Shaping a minibinder for an NmrA-like protein

The target is an NmrA-like domain-containing protein from the Bacteroidota/Chlorobiota group, and the sequence used here may be just one domain of it.

Target sequence: MKNMKVLVYGAAGSQQFPVINALKSKGAEVFATTHQPENIEILKTAGAEPVIANMNNRERLFEITKGIDAISLLVPFFLENPLDGLDYAKNAIDAAIENNVKLLVWNTSGFILPVKIGNPSLDIRIDIADYLKQSGLPHIIIQPSVYAENLLGPWTAPYVKNEQTVTYPTPEEMPVGWIATKDVITFVAEAIYSPQLAGQSFQVSGVENLTGSQLANKFSIALSKTVQYRQMPPKEFGKILDGLFGEGAGKGAETMYQEITDTKQYPIMHSANLSEVLEKLPIKMTSIEEWVSQNIQSFN

The site is mostly helical, with a few loop residues. It offers nonpolar surface around Phe17, Pro18 and Ile42, and again at Pro154, Trp155, Leu244 and Phe245. Its polar residues include Asn21, Lys161, Lys182, Gln294 and Asn295.

The binder is an 84-residue helical minibinder that starts as: MEKPVEELKKFAIKKIEEAKENPKTPEDLREGLKEFREEFEEKIKNLPLTPKEEFKARMLFNKVNIVFRILLEDLEEKEKEEEE

Predicted starting complex, target first:
């Protein structure tokens, strides 16, 4: 039977949509937000009760949070003004406090940096974390490293398929702990059912911390052919993003990866204590070899 | 004529409904996922998608692929418990 009413923000997006099924598998009653009516049918099909709401509407969030036991929070990325994401998060958190929500689990969609770097989309994670801490709301933070599904984009998958080469804007020597979205989803669902962990923040990554050549080797094994790694120039990566999301959309990423390339100051993109995380949030991790096999049609 | 992305969304909805039908075995879900992947690729090839629309279609594919993986892992876990 149903034990818990869970409100899922960002429910139509690829990083949250599968949370619906993960929570339903645990017996939850799932309410899924969307501000776009065209998403109602697919949310219902996944087994959620769709709720029309925009996170900019504070009063609406207070209304829809009535009777909710737990929240799965994800803050939208593709905002015209990235600083609006902080206000959206505050509205959701305030609604949770007002309605005595017992637990909020926040998927940060990337590690929270130790200091602000002048990138608003990344920097607001620090402000949201501070707001959560000051709020007194019971919460768990899940910080994913880098989604393996980024390798399905047009900056990587066609090069694997047509040129037997994994391309990505990171330098070959920069290790990355690629994590399958399925594993992040499973961490979130497990955290929702782990209120005793309230107050904790978990950096989650793939089990394997892989350089570019080590990543290409995983592709080679899974595809049974020789696959190499080549850093995509950050400028080229930015142009691909511009073509997908509009002129200027790729500038931030281009600047960031160019700086990493020029300085060789590689950010840490793996969880140093993943085994301790798995003791507290036990899930079955997906290896990168397995993940490539599960996505073989994109690469072969 | 419907928009190409809307056709793919209707297909995705149908496949999610089929994946959730009872009773299912892990092998049924593996077969359904294989069929979904093959049919999705065929639809992509035969639809007049812009690069932006193709990206949205690939994101939709990814969402459904992950749902299948979650359902499969849940069912495999339940079978492991029954073997005890």
């Amino acid at each position: 039977m149903k034990n818990m009413k869970v409100l899922v923000y960002g429910a139509a997006g690829s990083q949250q949509f599968p949370v619906i099924n993960a929570l339903k598998s645990k017996g939850a009653e799932v309410f899924a937000t969307t501000h776009q009516p065209e998403n109602i049918e697919i949310l219902k099909t996944a087994g959620a009760e769709p709720v029309i709401a925009n996170m900019n509407n504070r009063e609406r969030l207070f209304e829809i949070t009535k009777g909710i036991d737990a929240i799965s929070l994800l803050v939208p990325f593709f905002l015209e003004n990235p600083l609006d994401g902080l206000d959206y998060a505050k509205n959701a958190i305030d609604a949770a406090i007002e309605n005595n929500v017992k637990l909020l689990v926040w998927n940060t969609s990337g590690f929270i940096l130790p200091v602000k770097i002048g990138n608003p989309s990344l920097d607001i994670r620090i402000d949201i974390a501070d707001y959560l801490k000051q709020s007194g709301l019971p919460h768990i933070i899940i910080q994913p490293s880098v989604y393996a599904e980024n390798l399905l984009g047009p900056w990587t998958a066609p090069y694997v398929k047509n040129e037997q080469t994994v391309t990505y804007p990171t330098p070959e020597e920069m290790p990355v702990g690629w994590i399958a979205t399925k594993d992040v989803i499973t961490f979130v669902a497990e955290a929702i059912y782990s209120p005793q962990l309230a107050g904790q923040s978990f950096q989650v990554s793939g089990v394997e911390n892989l350089t570019g050549s080590q990543l290409a080797n995983k592709f080679s094994i899974a595809l049974s052919k020789t696959v190499q790694y080549r850093q995509m120039p950050p400028k080229e990566f930015g142009k691909i993003l511009d073509g997908l999301f509009g002129e200027g959309a790729g500038k931030g990423a281009e600047t960031m990866y160019q700086e990493i390339t020029d300085t060789k100051q590689y950010p840490i993109m793996h969880s140093a204590n993943l085994s301790e995380v798995l003791e507290k949030l036990p899930i079955k991790m997906t290896s990168i070899e397995e993940w490539v096999s599960q996505n073989i049609q994109s690469f072969n | 004529m419907e928009k190409p992305v809307e056709e793919l969304k209707k297909f995705a909805i149908k496949k999610i409904e089929e994946a959730k039908e009872n009773p299912k075995t892990p092998e049924d879900l593996r077969e359904g996922l294989k069929e979904f992947r093959e049919e999705f690729e065929e639809k992509i090839k035969n639809l007049p998608l812009t690069p932006k629309e193709e990206f949205k279609a690939r994101m939709l594919f990814n969402k459904v692929n992950i749902v299948f993986r979650i359902l499969l892992e849940d069912l495999e876990e339940k079978e492991k418990e029954e073997e005890e």

Every structure and binding effect described here is computed, not measured. Each variant is made from the best design so far, called the baseline, and compared with it.

Lys63, in binder helix 3, hydrogen-bonds to the backbone of target Ala12 and rests against Ser14 and Phe17. Can the K63G variant out-bind the baseline?

No, it is predicted to fall far short. Gly63 only grazes target Phe17 and Pro18. Losing the side chain's contacts probably hurts, and glycine may also loosen the helix.

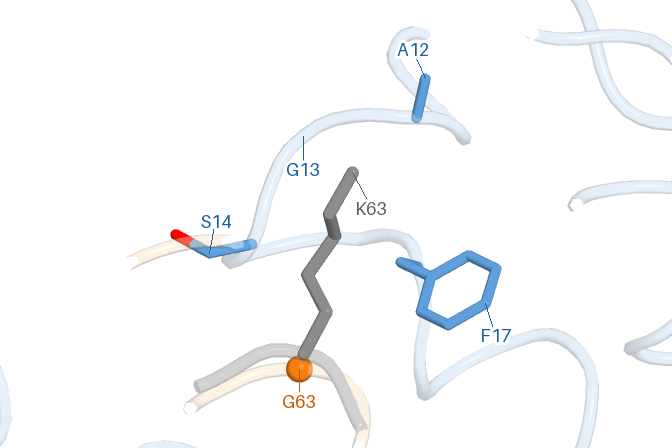
K63G beside target Ala12, Ser14 and Phe17, with the old side chain in gray, the new residue in orange and target residues in blue. The close-ups each come from a single predicted structure, whose polar contacts are dashed; the discussion ignores those that don't recur across predictions.

Glu73, in binder helix 3, lies against target Lys182 and forms a salt bridge with it. Would you expect E73D to help the binder engage the target?

No, predicted engagement is about the same, so Glu73 stays. The shorter aspartate gives up the packing but keeps the salt bridge, which suggests that the extra length adds little.

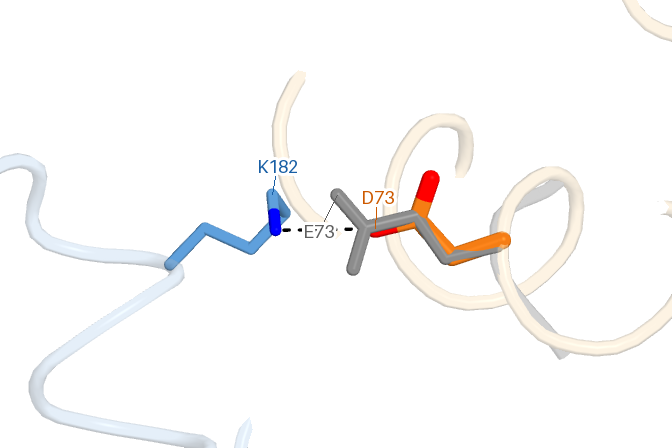
E73D beside target Lys182.

Binder Lys63 meets target Ala12, Ser14 and Phe17, while Ile66, a turn along helix 3, touches target Pro18, Thr181 and Lys182. Does K63M/I66F leave binding better or worse?

Far worse, by prediction. The binder cannot be placed reliably on the target, so there are no new contacts to interpret. Methionine lacks lysine's hydrogen-bonding amine and phenylalanine may be too bulky, but their effects cannot be separated.

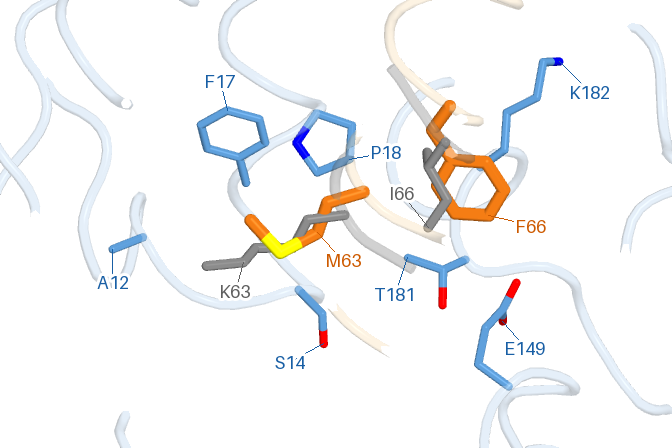
K63M/I66F among target Ala12, Ser14, Phe17, Pro18, Thr181 and Lys182.

Lys9, in binder helix 1, hydrogen-bonds to the backbone of target Glu38. Is K9V worth synthesizing if the goal is tighter binding?

Probably not, as computed binding looks unchanged, and the baseline stands. Val9 makes no lasting contact with the target. The lost hydrogen bond seems to be worth little, as is common when a flexible lysine can bond to water instead.

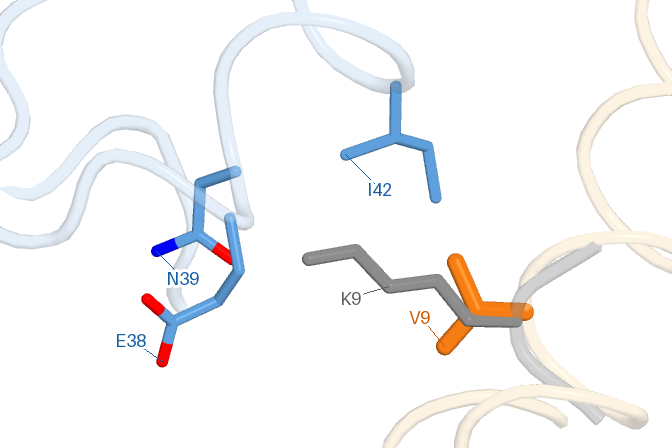
K9V near target Glu38, Asn39 and Ile42.

The binder's Glu41, in helix 2, touches target Gln297, and its Asn62, in helix 3, touches target Leu152. Can E41R/N62Q out-bind the baseline?

No, it is predicted to bind worse. Gln62 keeps target Leu152 and adds Glu149, but Arg41 brings a positive charge close to target Lys161, and binder Val67 loses touch with target Pro18. Charge repulsion is a plausible cause, though neither replacement is tested alone.

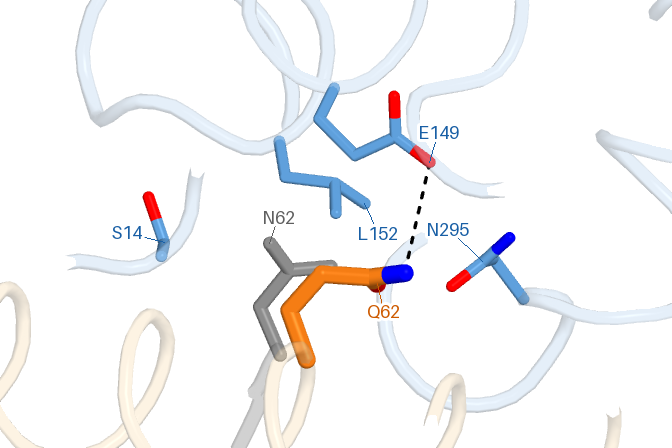
N62Q near target Ser14, Glu149, Leu152 and Asn295.

Ile16, in binder helix 1, sits against target Phe17, Ile42 and Thr45. Would you expect I16L to help engagement?

Yes, it is predicted to help, and this variant becomes the baseline. Leu16 keeps target Phe17 and Thr45 but leaves Ile42. Binder Lys20 trades its hydrogen bond to the target Thr45 backbone for packing against Thr45 and Ala46, and binder Glu41 exchanges target Gln297 for a salt bridge with Lys161. Leucine suits a helix better than beta-branched isoleucine, and its shape may let the binder settle more favorably.

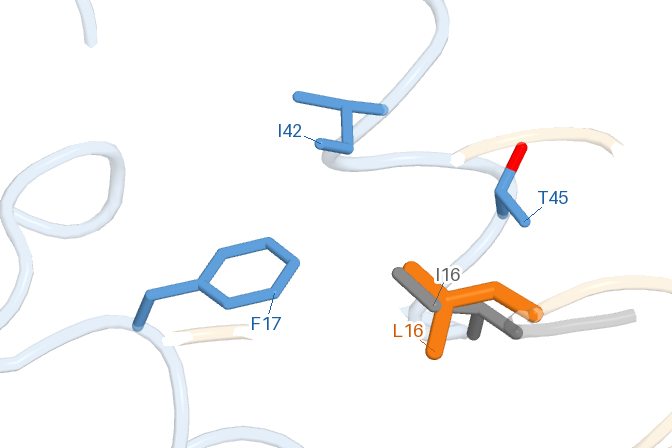
I16L beside target Phe17, Ile42 and Thr45.

Asn46, in binder helix 2, has no persistent contact with the target. Does N46S leave binding better or worse than the baseline?

Neither, as modelled binding is about equal, and Asn46 stays. Ser46 also finds no regular partner, so this exchange of small polar side chains probably goes unfelt at the interface.

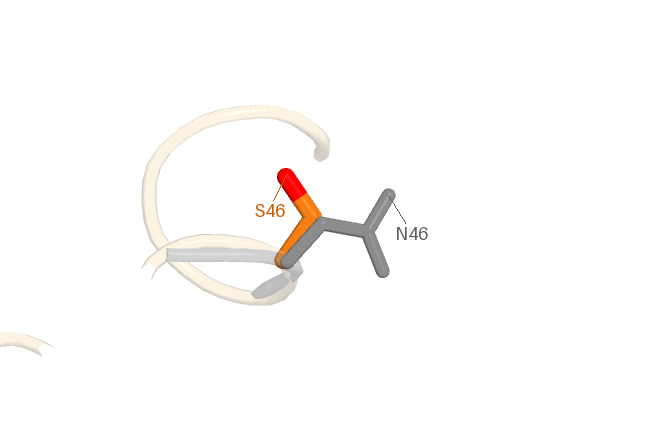
N46S, with no target residue near enough to draw.

Binder Lys63 bonds to the target Ala12 backbone and touches Ser14 and Phe17, while Val67, also in helix 3, covers target Phe17, Pro18 and Asn21. Is K63A/V67T worth making for tighter binding?

No, it is expected to bind far worse. Ala63 still touches target Ser14 and Phe17 but loses the hydrogen bond, and Thr67 keeps only Asn21. Binder Glu41 moves from target Lys161 to Gln297, and new contacts from helix 1 to target Asn39 and Ala46 evidently do not compensate. Glycine, methionine and alanine at binder position 63 all accompany large losses, which points to lysine's amine, although this pair does not isolate it.

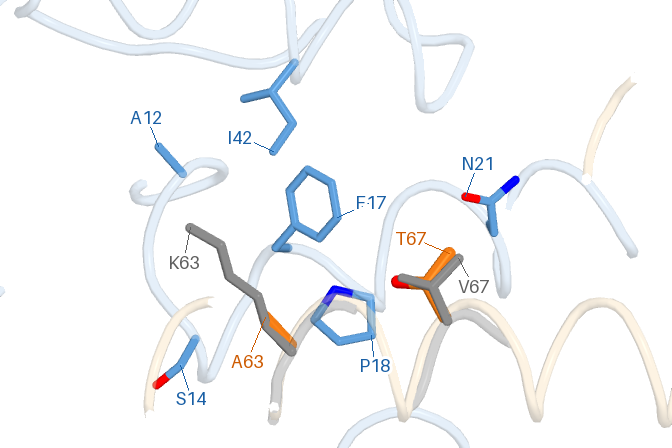
K63A/V67T among target Ala12, Ser14, Phe17, Pro18 and Asn21.

In binder helix 3, Ile66 nestles against target Pro18, Thr181 and Lys182, and Arg69 leans on target Gln294. Can I66T/R69H out-bind the baseline?

No, the prediction is a tie, and neither replacement is kept. Both new residues retain the old partners, while binder Glu41 gains contact with target Gln297 and binder Asn65 a hydrogen bond to target Asn295. Threonine branches as isoleucine does, which may let it fill much the same place.

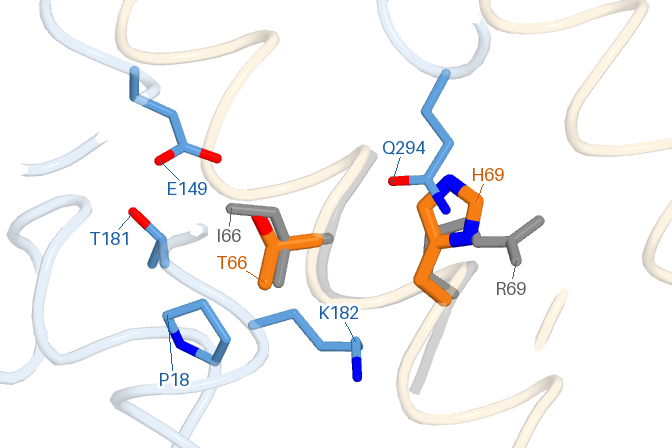
I66T/R69H near target Pro18, Thr181, Lys182 and Gln294.

Glu17, in binder helix 1, touches target Thr45 and lies near the like-charged target Glu41. Arg37, in binder helix 2, hydrogen-bonds to the target Gln294 backbone. Would you expect E17L/R37N to help?

No, engagement seems unaffected in the prediction, and the baseline holds. Leu17 keeps target Thr45, while Asn37 merely brushes Gln297. Binder Lys20 stops packing against target Ala46, and the salt bridge to target Lys161 disappears. Relief of repulsion may offset these losses, or all may be minor.

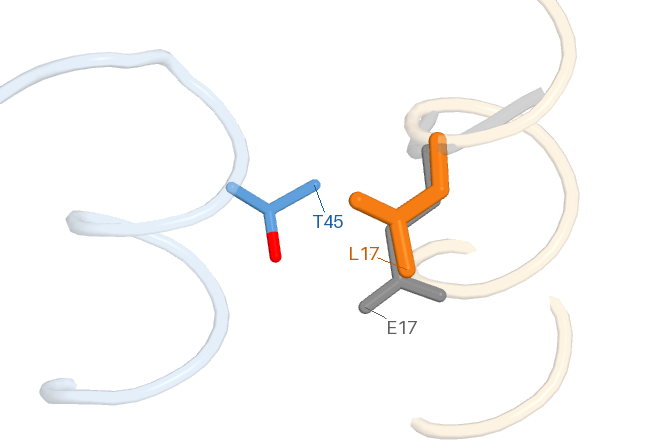
E17L beside target Thr45.

Binder Glu41 forms a salt bridge with target Lys161, and Asp74, in binder helix 3, scarcely reaches target Ser25. Does E41T/D74H leave binding better or worse?

Neither, since computed binding is about level, and the pair is dropped. Thr41 loses the bridge and only skims target Gln297, while His74 settles against Ser25. The new contact could balance the lost one, or the bridge may contribute little.

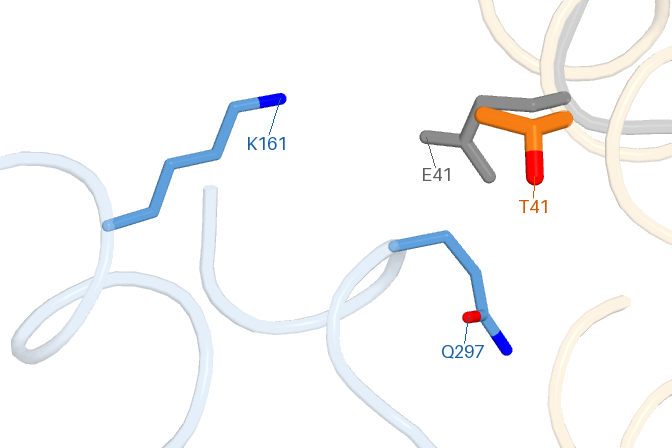
E41T near target Lys161 and Gln297.

Binder Lys9 bonds to the target Glu38 backbone, and binder Val67 rests on target Phe17, Pro18 and Asn21. Is K9L/V67T worth synthesizing for tighter binding?

Yes, likely so. It is predicted to bind better and becomes the baseline, with I16L retained. Leu9 lies against target Ile42, Thr67 keeps only Asn21, binder Asn65 gains hydrogen bonds to target Asn295 and the Gln294 backbone, and binder Glu41 regains target Gln297. Leucine may help by reaching nonpolar surface that the shorter Val9 misses, but neither replacement can take sole credit. The result also suggests that K63A is the main liability in K63A/V67T.

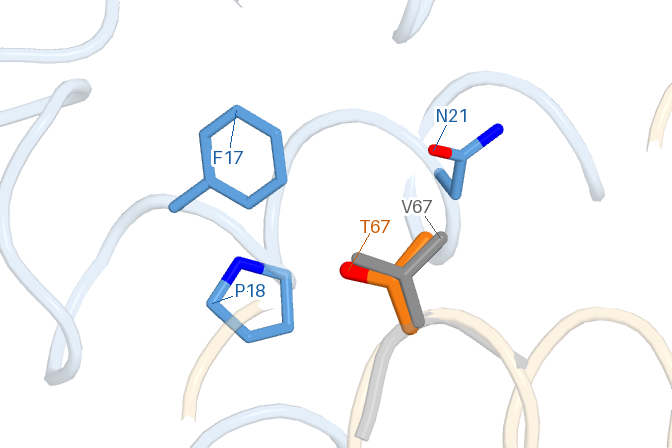
V67T beside target Phe17, Pro18 and Asn21.

Binder Arg37 touches target Gln294 and bonds to its backbone, while binder Ile66 meets target Pro18, Thr181 and Lys182. Can R37A/I66T out-bind the new baseline?

No, it ties in the prediction and is set aside. Ala37 makes only glancing contact with target Gln297, and Thr66 keeps isoleucine's partners. Binder Asn65 loses its hydrogen bonds, while binder Leu16 and Ile70 pick up target Ala46 and Ile185, respectively. Added packing may make up for the lost polar contacts.

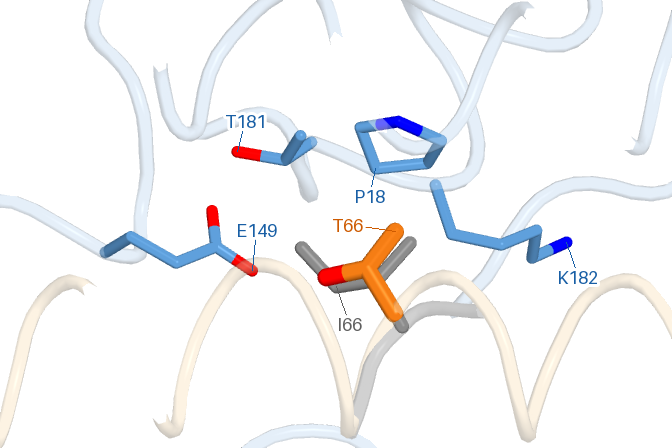
I66T, from the R37A/I66T variant, near target Pro18, Glu149, Thr181 and Lys182.

With binder Ile66 still against target Pro18, Thr181 and Lys182, would you expect I66T alone to help?

No, predicted engagement is about the same, so Ile66 stays. Thr66 touches the same residues, and binder Ile70 gains target Ile185. This partly polar spot appears to accept either branched side chain.

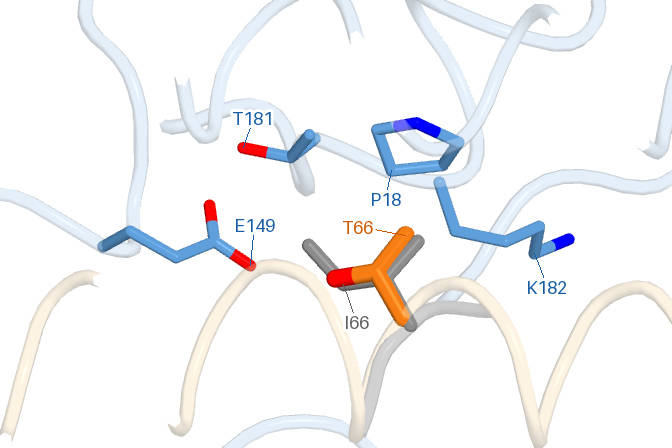
I66T beside target Pro18, Glu149, Thr181 and Lys182.

The best design overall carries K9L/I16L/V67T. It is predicted to bind far better than the start, and its interface is modelled with confidence.

Final sequence: MEKPVEELLKFAIKKLEEAKENPKTPEDLREGLKEFREEFEEKIKNLPLTPKEEFKARMLFNKVNITFRILLEDLEEKEKEEEE

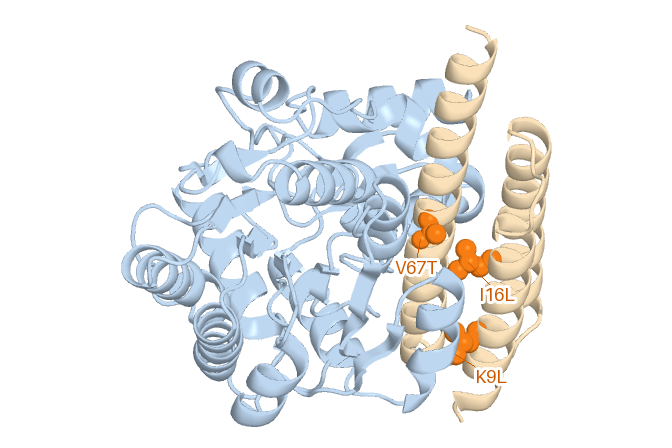
The final complex, with the target in pale blue, the binder in pale orange and side chains that differ from the start as orange spheres.

So what does this target want from a binder?

The predictions most clearly favor lysine at binder position 63, reaching the target Ala12 backbone. In helix 1 they favor leucine at 16, against target Phe17 and Thr45, and leucine at 9, against target Ile42, the latter tested only with threonine at 67. Binder Ile13, Phe55 and Ile70 supply further nonpolar contacts, with Phe55 on the patch around target Trp155, though no variant tests them.

Other binder positions look more forgiving: 66 takes isoleucine or threonine, 73 takes either acidic residue opposite target Lys182, and variants that remove Arg37 tie. The predictions argue against replacing Lys63 and, less certainly because the evidence comes from paired replacements, against a bulky ring at 66 or a positive charge at 41 facing target Lys161.